Side-Chain Replacements in a Minibinder for a DUF433 Protein

The target was a DUF433 domain-containing protein from Chloroflexota. Its binding site combined helical surfaces, bearing both nonpolar and charged side chains, with neighboring loops and an exposed strand edge.

Target sequence: MSAPAIAGYRYITSVPEISGGRPIIRGTRTPVKTIVGYYKMGLSVEEILEGLPHLTPAQVYEALSYYHDHQAEIERDIEESRVERLIERYGLEVTADGRIVAQEDRES

Starting minibinder, 91 residues: MSYIEKLKKPMGDFSFLIFGRAFGEEELLELIEKKKPFSISVSAILNAAKKIIKKHIKKVAKSEEEEKENIKELEEAMEKEKEDFLKRLVQ

Here is the predicted structure of the unmutated complex.
């Protein structure tokens, strides 16, 4: 049984081990911010589902509903998940030939 | 207006970047969360969504010529974005 949904939502939950505790679709690893990224680019729900075929329309519509009620939170989630921010936060190395590298001993 | 320009328009010049990077960024975050050594190319991160965009182009193109033109434009835009992104990341 998956983690309980956030109050007022059927499909939205938060699990510390997934996406840093950001809102996700319950029973998946898909963050609300990922669905919102597609939405903000103007993709339809059908187009979003082509990219995320494990989801249903109800899940996508509810993620968008969550976004409209929590815009500042989700927009912050999008910004904090940028590759540049992750490299800085987790101390990752970028090689001259364009690879992102993490060693066994790295700190979070 | 080209297909890529239409895709960018709702969010300004960086909507295409956000779209392609959002998928690559989620993949990178998943690797980080596993807490194991990894090495991944920036190209793989930036191209994570390219398959989805190509599928969409093939679905909506009115002809094979339009499909090929839009795919070529996508690949050129993604390559330019990769080059710009690498310059910002590599010190």
């Amino acid at each position: 049984m998956s983690a309980p949904a956030i109050a007022g939502y059927r499909y939205i939950t938060s699990v510390p081990e997934i996406s840093g505790g950001r809102p996700i679709i319950r029973g998946t690893r898909t963050p609300v911010k990922t669905i919102v990224g597609y939405y903000k680019m103007g993709l339809s729900v059908e187009e979003i589902l082509e990219g995320l075929p494990h989801l249903t329309p109800a899940q996508v519509y509810e993620a968008l509903s969550y976004y409209h009620d929590h815009q500042a939170e989700i927009e912050r989630d999008i910004e904090e998940s940028r590759v540049e921010r992750l490299i800085e936060r987790y101390g990752l190395e970028v090689t001259a030939d364009g690879r992102i590298v993490a060693q066994e001993d790295r700190e979070s | 207006m080209s297909y890529i320009e239409k895709l960018k328009k709702p969010m300004g010049d960086f909507s295409f970047l956000i779209f392609g990077r959002a998928f690559g960024e989620e993949e990178l975050l998943e690797l980080i969360e596993k807490k194991k050594p990894f090495s991944i190319s920036v190209s793989a991160i930036l191209n994570a969504a390219k398959k989805i965009i190509k599928k969409h182009i093939k679905k909506v193109a009115k002809s094979e010529e339009e499909e090929k033109e839009n795919i070529k434009e996508l690949e050129e835009a993604m390559e330019k974005e990769k080059e710009d992104f690498l310059k910002r990341l590599v010190q």

All structures and outcomes described here were computed, and none came from a binding measurement. In the starting model, the binder's short strand paired with the target's around Ile100, its second and fourth helices lay against target Tyr38, and its fifth helix met target Val83 and Ile87. Each mutant was made from the best binder so far, called the template, and compared with it.

1. Pro37 to Arg: predicted binding held steady versus the template. In the loop before the binder's strand, proline had rested against target Gln103 and Glu104. Arginine formed a salt bridge with Glu104 instead, apparently an even exchange of packing for charge pairing. Proline was retained.

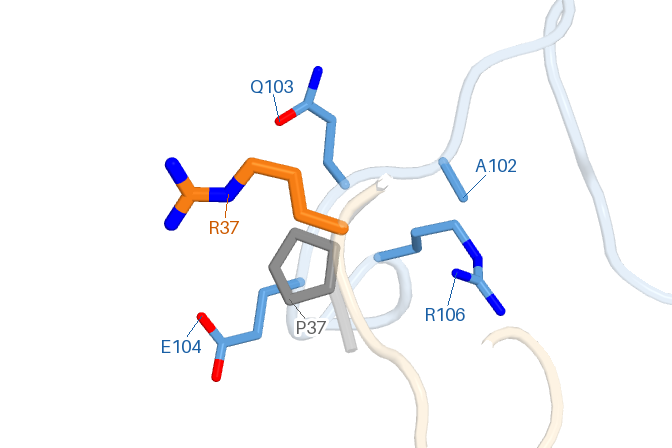
Pro37 to Arg, with the old side chain gray, the new one orange, and target Ala102, Gln103, Glu104 and Arg106 blue. In every panel, a dashed line is a polar contact in that particular model; the description keeps to bonds found in a majority of the models.

2. Incorporating Phe23 to Arg was predicted to leave affinity about the same. The ring of this loop residue had lain against target Tyr38, whereas arginine only grazed Tyr38 and Gly51. Elsewhere, binder Val90 reached target Val94. The aromatic contact seemed dispensable, but the template was unchanged.

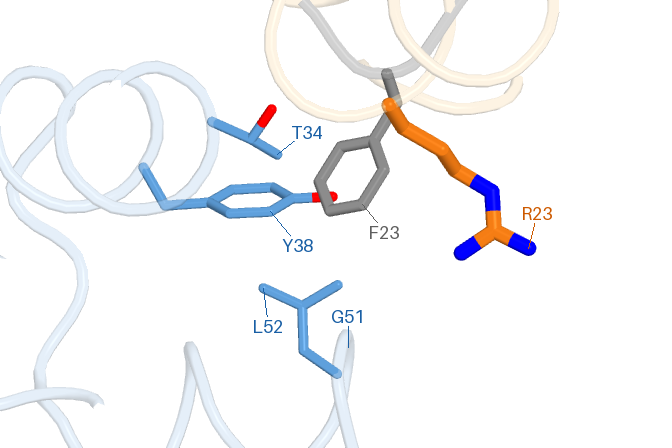
Phe23 to Arg beside target Thr34, Tyr38, Gly51 and Leu52.

3. Relative to the template, Phe23 to Tyr with Ser39 to Asn seemed to leave modelled complex formation unaffected. Tyrosine traded target Tyr38 for Gly51, hydrogen bonding to its backbone. In the binder's strand, asparagine preserved serine's hydrogen bonds to target Arg99 and also leaned against that residue. Neither replacement was kept.

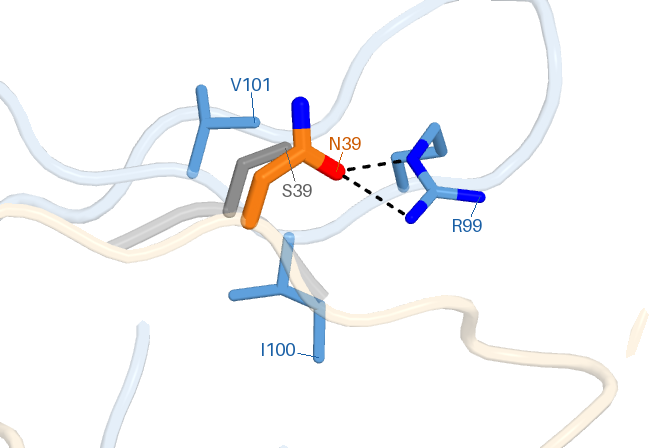
Ser39 to Asn beside target Arg99, Ile100 and Val101.

4. When Phe85 to His was assessed, the binder was predicted to underperform the template. Phenylalanine in the fifth helix had covered target Val83. The mutant could not be placed reliably, so its contacts were unknown, but a smaller, more polar ring probably suited this nonpolar patch less well. Phenylalanine stayed.

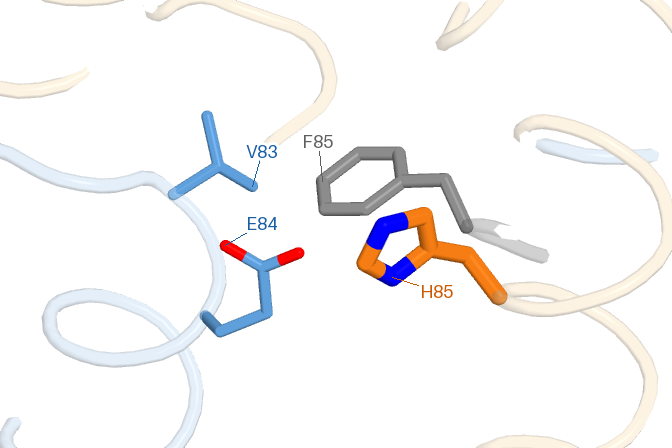
Phe85 to His beside target Val83 and Glu84.

5. Pro10 to Val with Glu26 to Gln: computed binding remained level with the template. In the first helix, proline had only brushed target Lys40, while valine lay against target Met41. Loop residue 26 left target Pro31 for a marginal contact with Arg29. The binder also shifted, its Phe14 taking over from Met11 against target Lys40 and Met41. The pair was not carried forward.

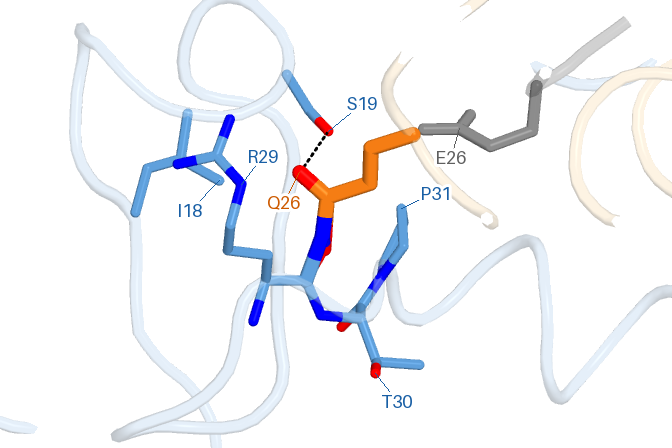
Glu26 to Gln near target Arg29, Thr30 and Pro31, with the old binder superimposed on the new pose.

6. Introducing Ile40 to Trp was expected to reduce affinity. Isoleucine had joined the binder's strand to target Ile100 through a backbone hydrogen bond, and the mutant gave no dependable model of the complex. Tryptophan has the same backbone groups, so its bulk may have disturbed the strand pairing or the binder's own fold. It was rejected.

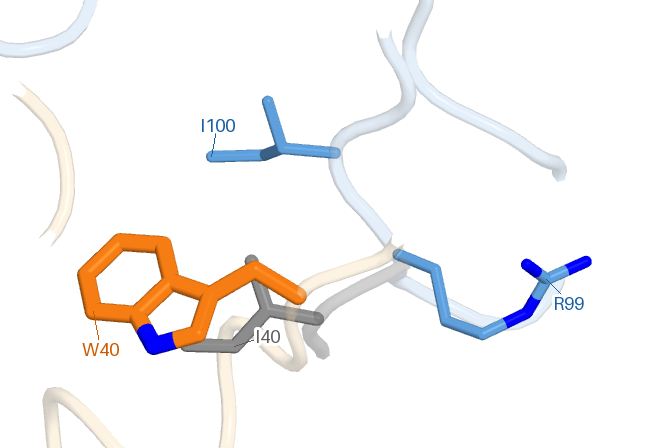
Ile40 to Trp beside target Arg99 and Ile100.

7. Compared with the template, Ile40 to Glu with Ile52 to Tyr was predicted to disfavor complex formation strongly. Ile40 had paired with target Ile100, and Ile52 in the fourth helix had fitted against target Tyr38 and Gly51. The new arrangement was uncertain. A charge in the strand, a large ring in the helix, or both could have been responsible, and both isoleucines were retained.

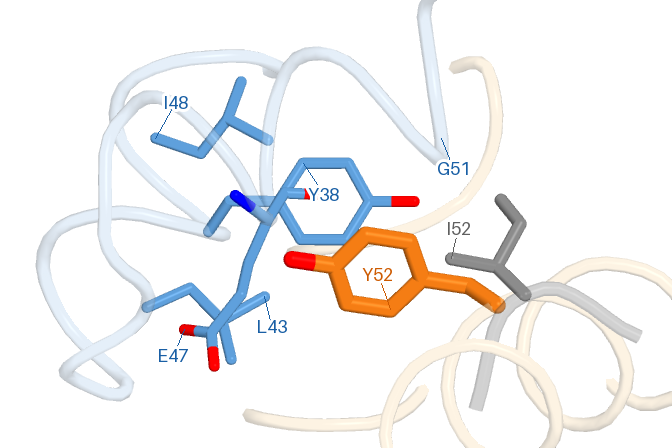
Ile52 to Tyr near target Tyr38, Leu43 and Gly51, with the mutant superimposed on the earlier pose.

8. With Leu89 to Phe, the binder outperformed the template in the prediction. Both side chains reached from the fifth helix to target Glu84, Ile87 and Val94, so the larger ring may simply have covered that surface more fully. Binder Phe38 and Phe85 gained contacts with target Val101 and Ile87, respectively, and binder Lys55 paired with target Glu50, although binder Leu28 lost some packing. This mutant became the template.

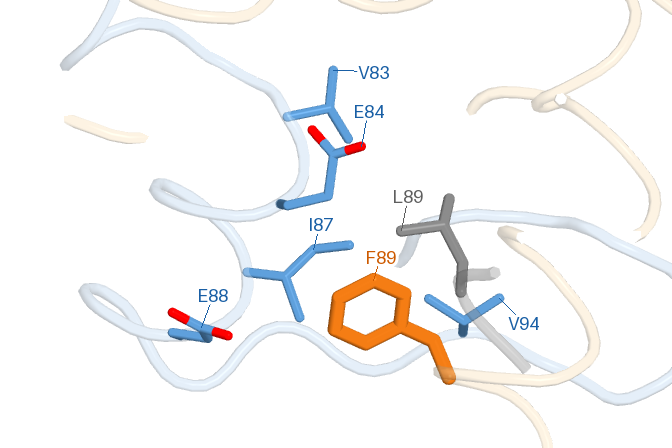
Leu89 to Phe beside target Glu84, Ile87 and Val94.

9. Pro10 to Arg with Ile53 to Leu: predicted binding improved over the template. Where proline had scarcely reached the target, arginine hydrogen bonded to the backbone of target Tyr39 and Lys40 and lay along Lys40 and Gly42. Its long side chain can donate hydrogen bonds to carbonyls exposed at a helix end. Binder residue 53, in the fourth helix, touched target Met41 before and after. Binder Leu17 and Phe19 also gained backbone bonds to target Val83 and Ser81. The two replacements were not tested separately, and both were kept.

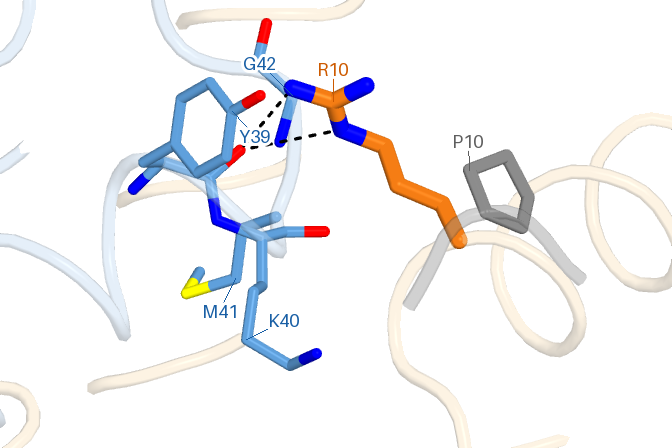
Pro10 to Arg beside target Tyr39, Lys40, Met41 and Gly42.

10. Incorporating Ser41 to Tyr was predicted to reduce affinity sharply. The small strand residue had sat at the fringe of target Gly98 and Arg99. With tyrosine the binder shifted, and the ring merely skimmed target Leu86. The backbone bonds from binder Leu17 and Phe19 disappeared, as did the packing of Arg10 against target Lys40. There was probably too little room for a ring, and serine stayed.

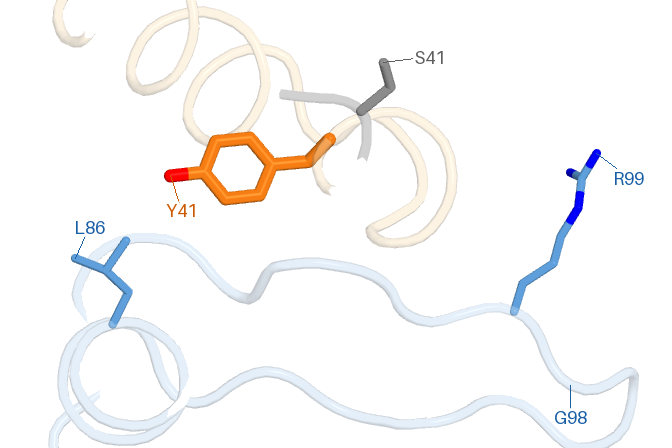
Ser41 to Tyr with target Leu86, Gly98 and Arg99.

11. Relative to the template, Ile18 to Asp seemed to favor complex formation in the model. Isoleucine in the second helix had rested on target Ser81 and Arg82. Aspartate formed a salt bridge with Arg82 and a hydrogen bond to the backbone of target Val83, suggesting that a carboxylate better matched this polar spot. Binder Phe14 settled against target Gly37, Lys40 and Met41, while binder Leu17 and Phe19 lost their backbone bonds, which were evidently not essential. Asp18 entered the template.

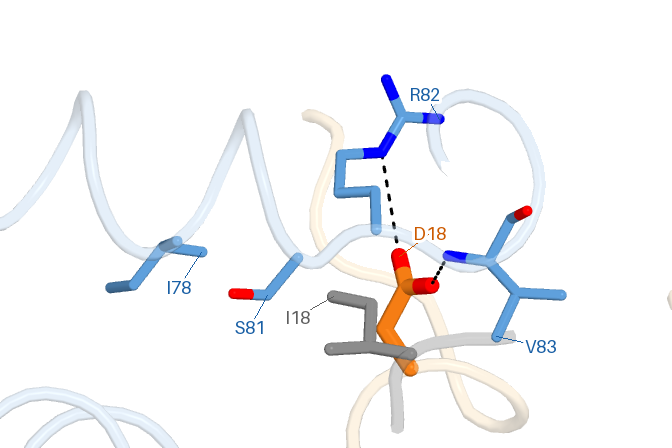
Ile18 to Asp beside target Ser81, Arg82 and Val83.

12. On assessment of His56 to Arg, the binder fell below the template in predicted binding. Histidine in the fourth helix had touched and hydrogen bonded to target Glu47. Arginine made a salt bridge with Glu47 and reached the backbone of target Gly42. These plausible contacts did not explain the decline. Histidine was retained.

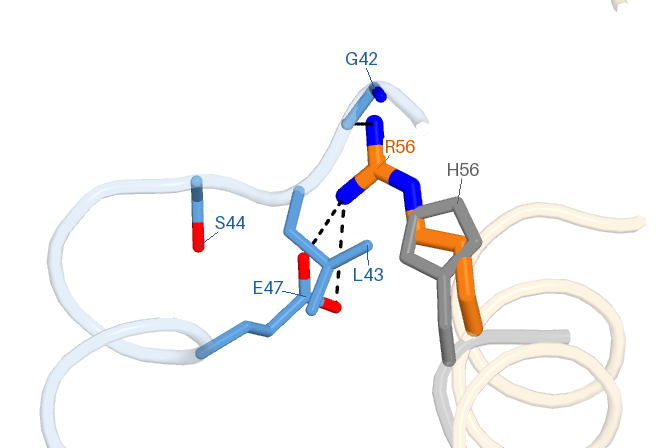
His56 to Arg beside target Gly42, Leu43 and Glu47.

13. Ala22 to Ser with Phe23 to Ile: computed binding improved over the template. These residues, where the second helix ran into a loop, made only glancing contact with target Thr34 and Tyr38 before and after. Nearby, binder Phe16 met target Met41, binder Glu25 met target Arg29, and binder Glu26 hydrogen bonded to target Thr34. The pair may have acted indirectly by adjusting the surrounding chain, and both were carried forward.

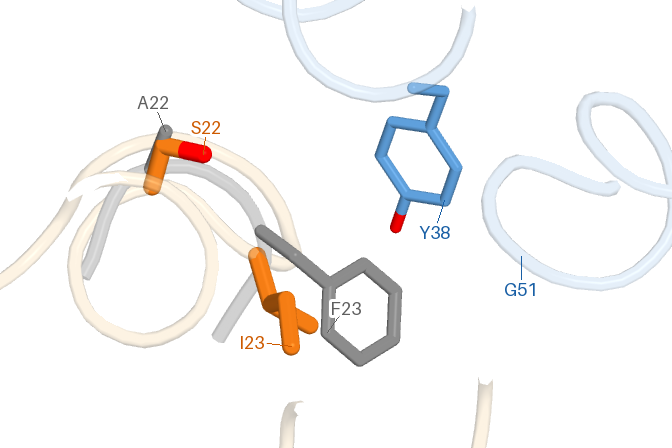
Phe23 to Ile and Ala22 to Ser, with target Tyr38 and Gly51.

14. Introducing Asp13 to Glu was not expected to alter affinity appreciably. This loop residue bonded to target Arg82 through its own backbone in both models, which probably explained why a longer side chain of equal charge mattered little. Aspartate stayed.

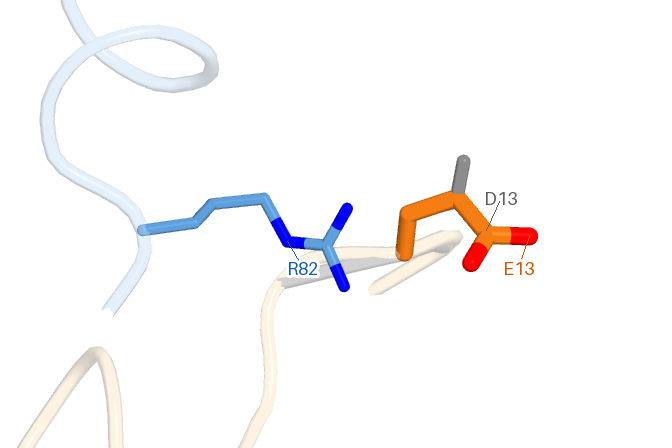
Asp13 to Glu beside target Arg82.

15. Against the template, Leu53 to Met appeared to leave predicted complex formation unaffected. Methionine lay against target Met41, as leucine and isoleucine had, suggesting that several similarly sized nonpolar side chains could serve here. Leucine was retained.

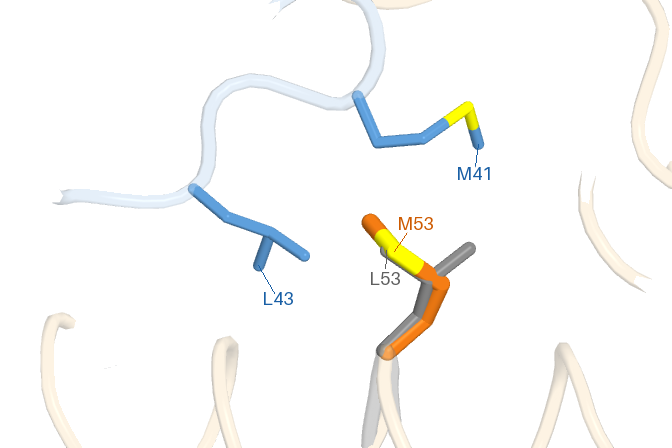
Leu53 to Met beside target Met41 and Leu43.

16. When Ile23 to Val was assessed, the binder was predicted to perform like the template. Valine made closer contact with target Tyr38, but binder Glu25, Glu26 and Ile52 lost their respective contacts with target Arg29, Thr34 and Leu43. These changes either balanced or counted for little, and isoleucine stayed.

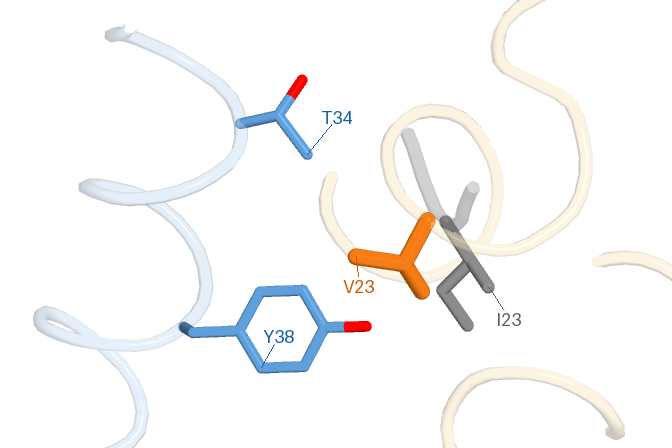
Ile23 to Val beside target Thr34 and Tyr38.

17. Leu17 to Phe with Ser22 to Thr: predicted binding deteriorated versus the template. Leucine in the second helix had rested on target Val83, whereas phenylalanine found no consistent partner. Threonine, like serine, hardly reached target Thr34. Binder Asp18 also lost its bond to target Val83, and binder Glu26 its salt bridge with target Lys33. Disruption around Val83 was a plausible cause, although neither replacement was tested alone. Both were discarded.

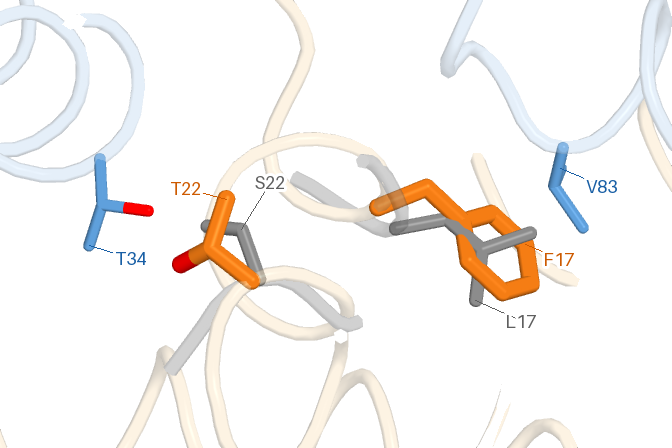
Ser22 to Thr and Leu17 to Phe, with target Thr34 and Val83.

The best design overall was mutant 13, which differed from the start in carrying Arg10, Asp18, Ser22, Ile23, Leu53 and Phe89. It was predicted to bind far better than the starting minibinder, and its interface was modelled with confidence.

Final sequence: MSYIEKLKKRMGDFSFLDFGRSIGEEELLELIEKKKPFSISVSAILNAAKKILKKHIKKVAKSEEEEKENIKELEEAMEKEKEDFLKRFVQ

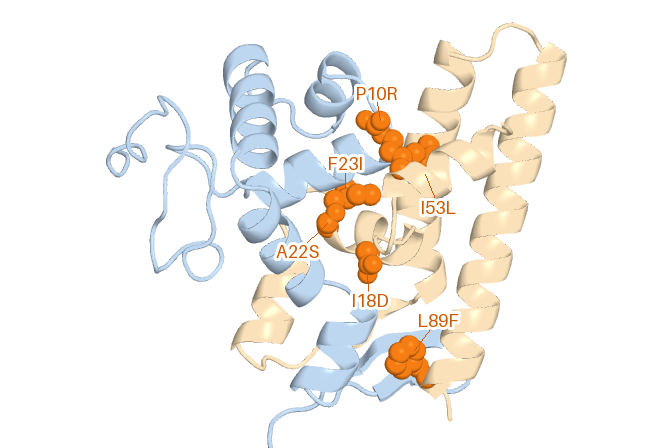
The final complex, with the target pale blue, the binder pale orange, and side chains that differ from the start as orange spheres.

Taken together, the predictions favored a binder whose Phe38, Ile40 and Val42 made backbone bonds to target Ala102, Ile100 and Gly98, with a small residue at binder position 41. Beside this strand, they favored nonpolar rings at binder positions 85 and 89 over target Val83, Ile87 and Val94, with binder Leu17 also against Val83. A second nonpolar group, including binder Phe14, Phe19 and Leu53, surrounded target Met41. The preferred polar partners were aspartate at position 18 for target Arg82, histidine at 56 for target Glu47 and, in combination with Leu53, arginine at 10 for the backbone of target Tyr39.

The predictions tolerated the replacements tried at binder positions 13 and 37 and a wide range at 23. They disfavored bulky rings at strand positions 40 and 41, histidine at 85, and the combinations of Glu40 with Tyr52 and Phe17 with Thr22. Arginine at 56 was also disfavored, showing that a new salt bridge did not by itself ensure stronger predicted binding.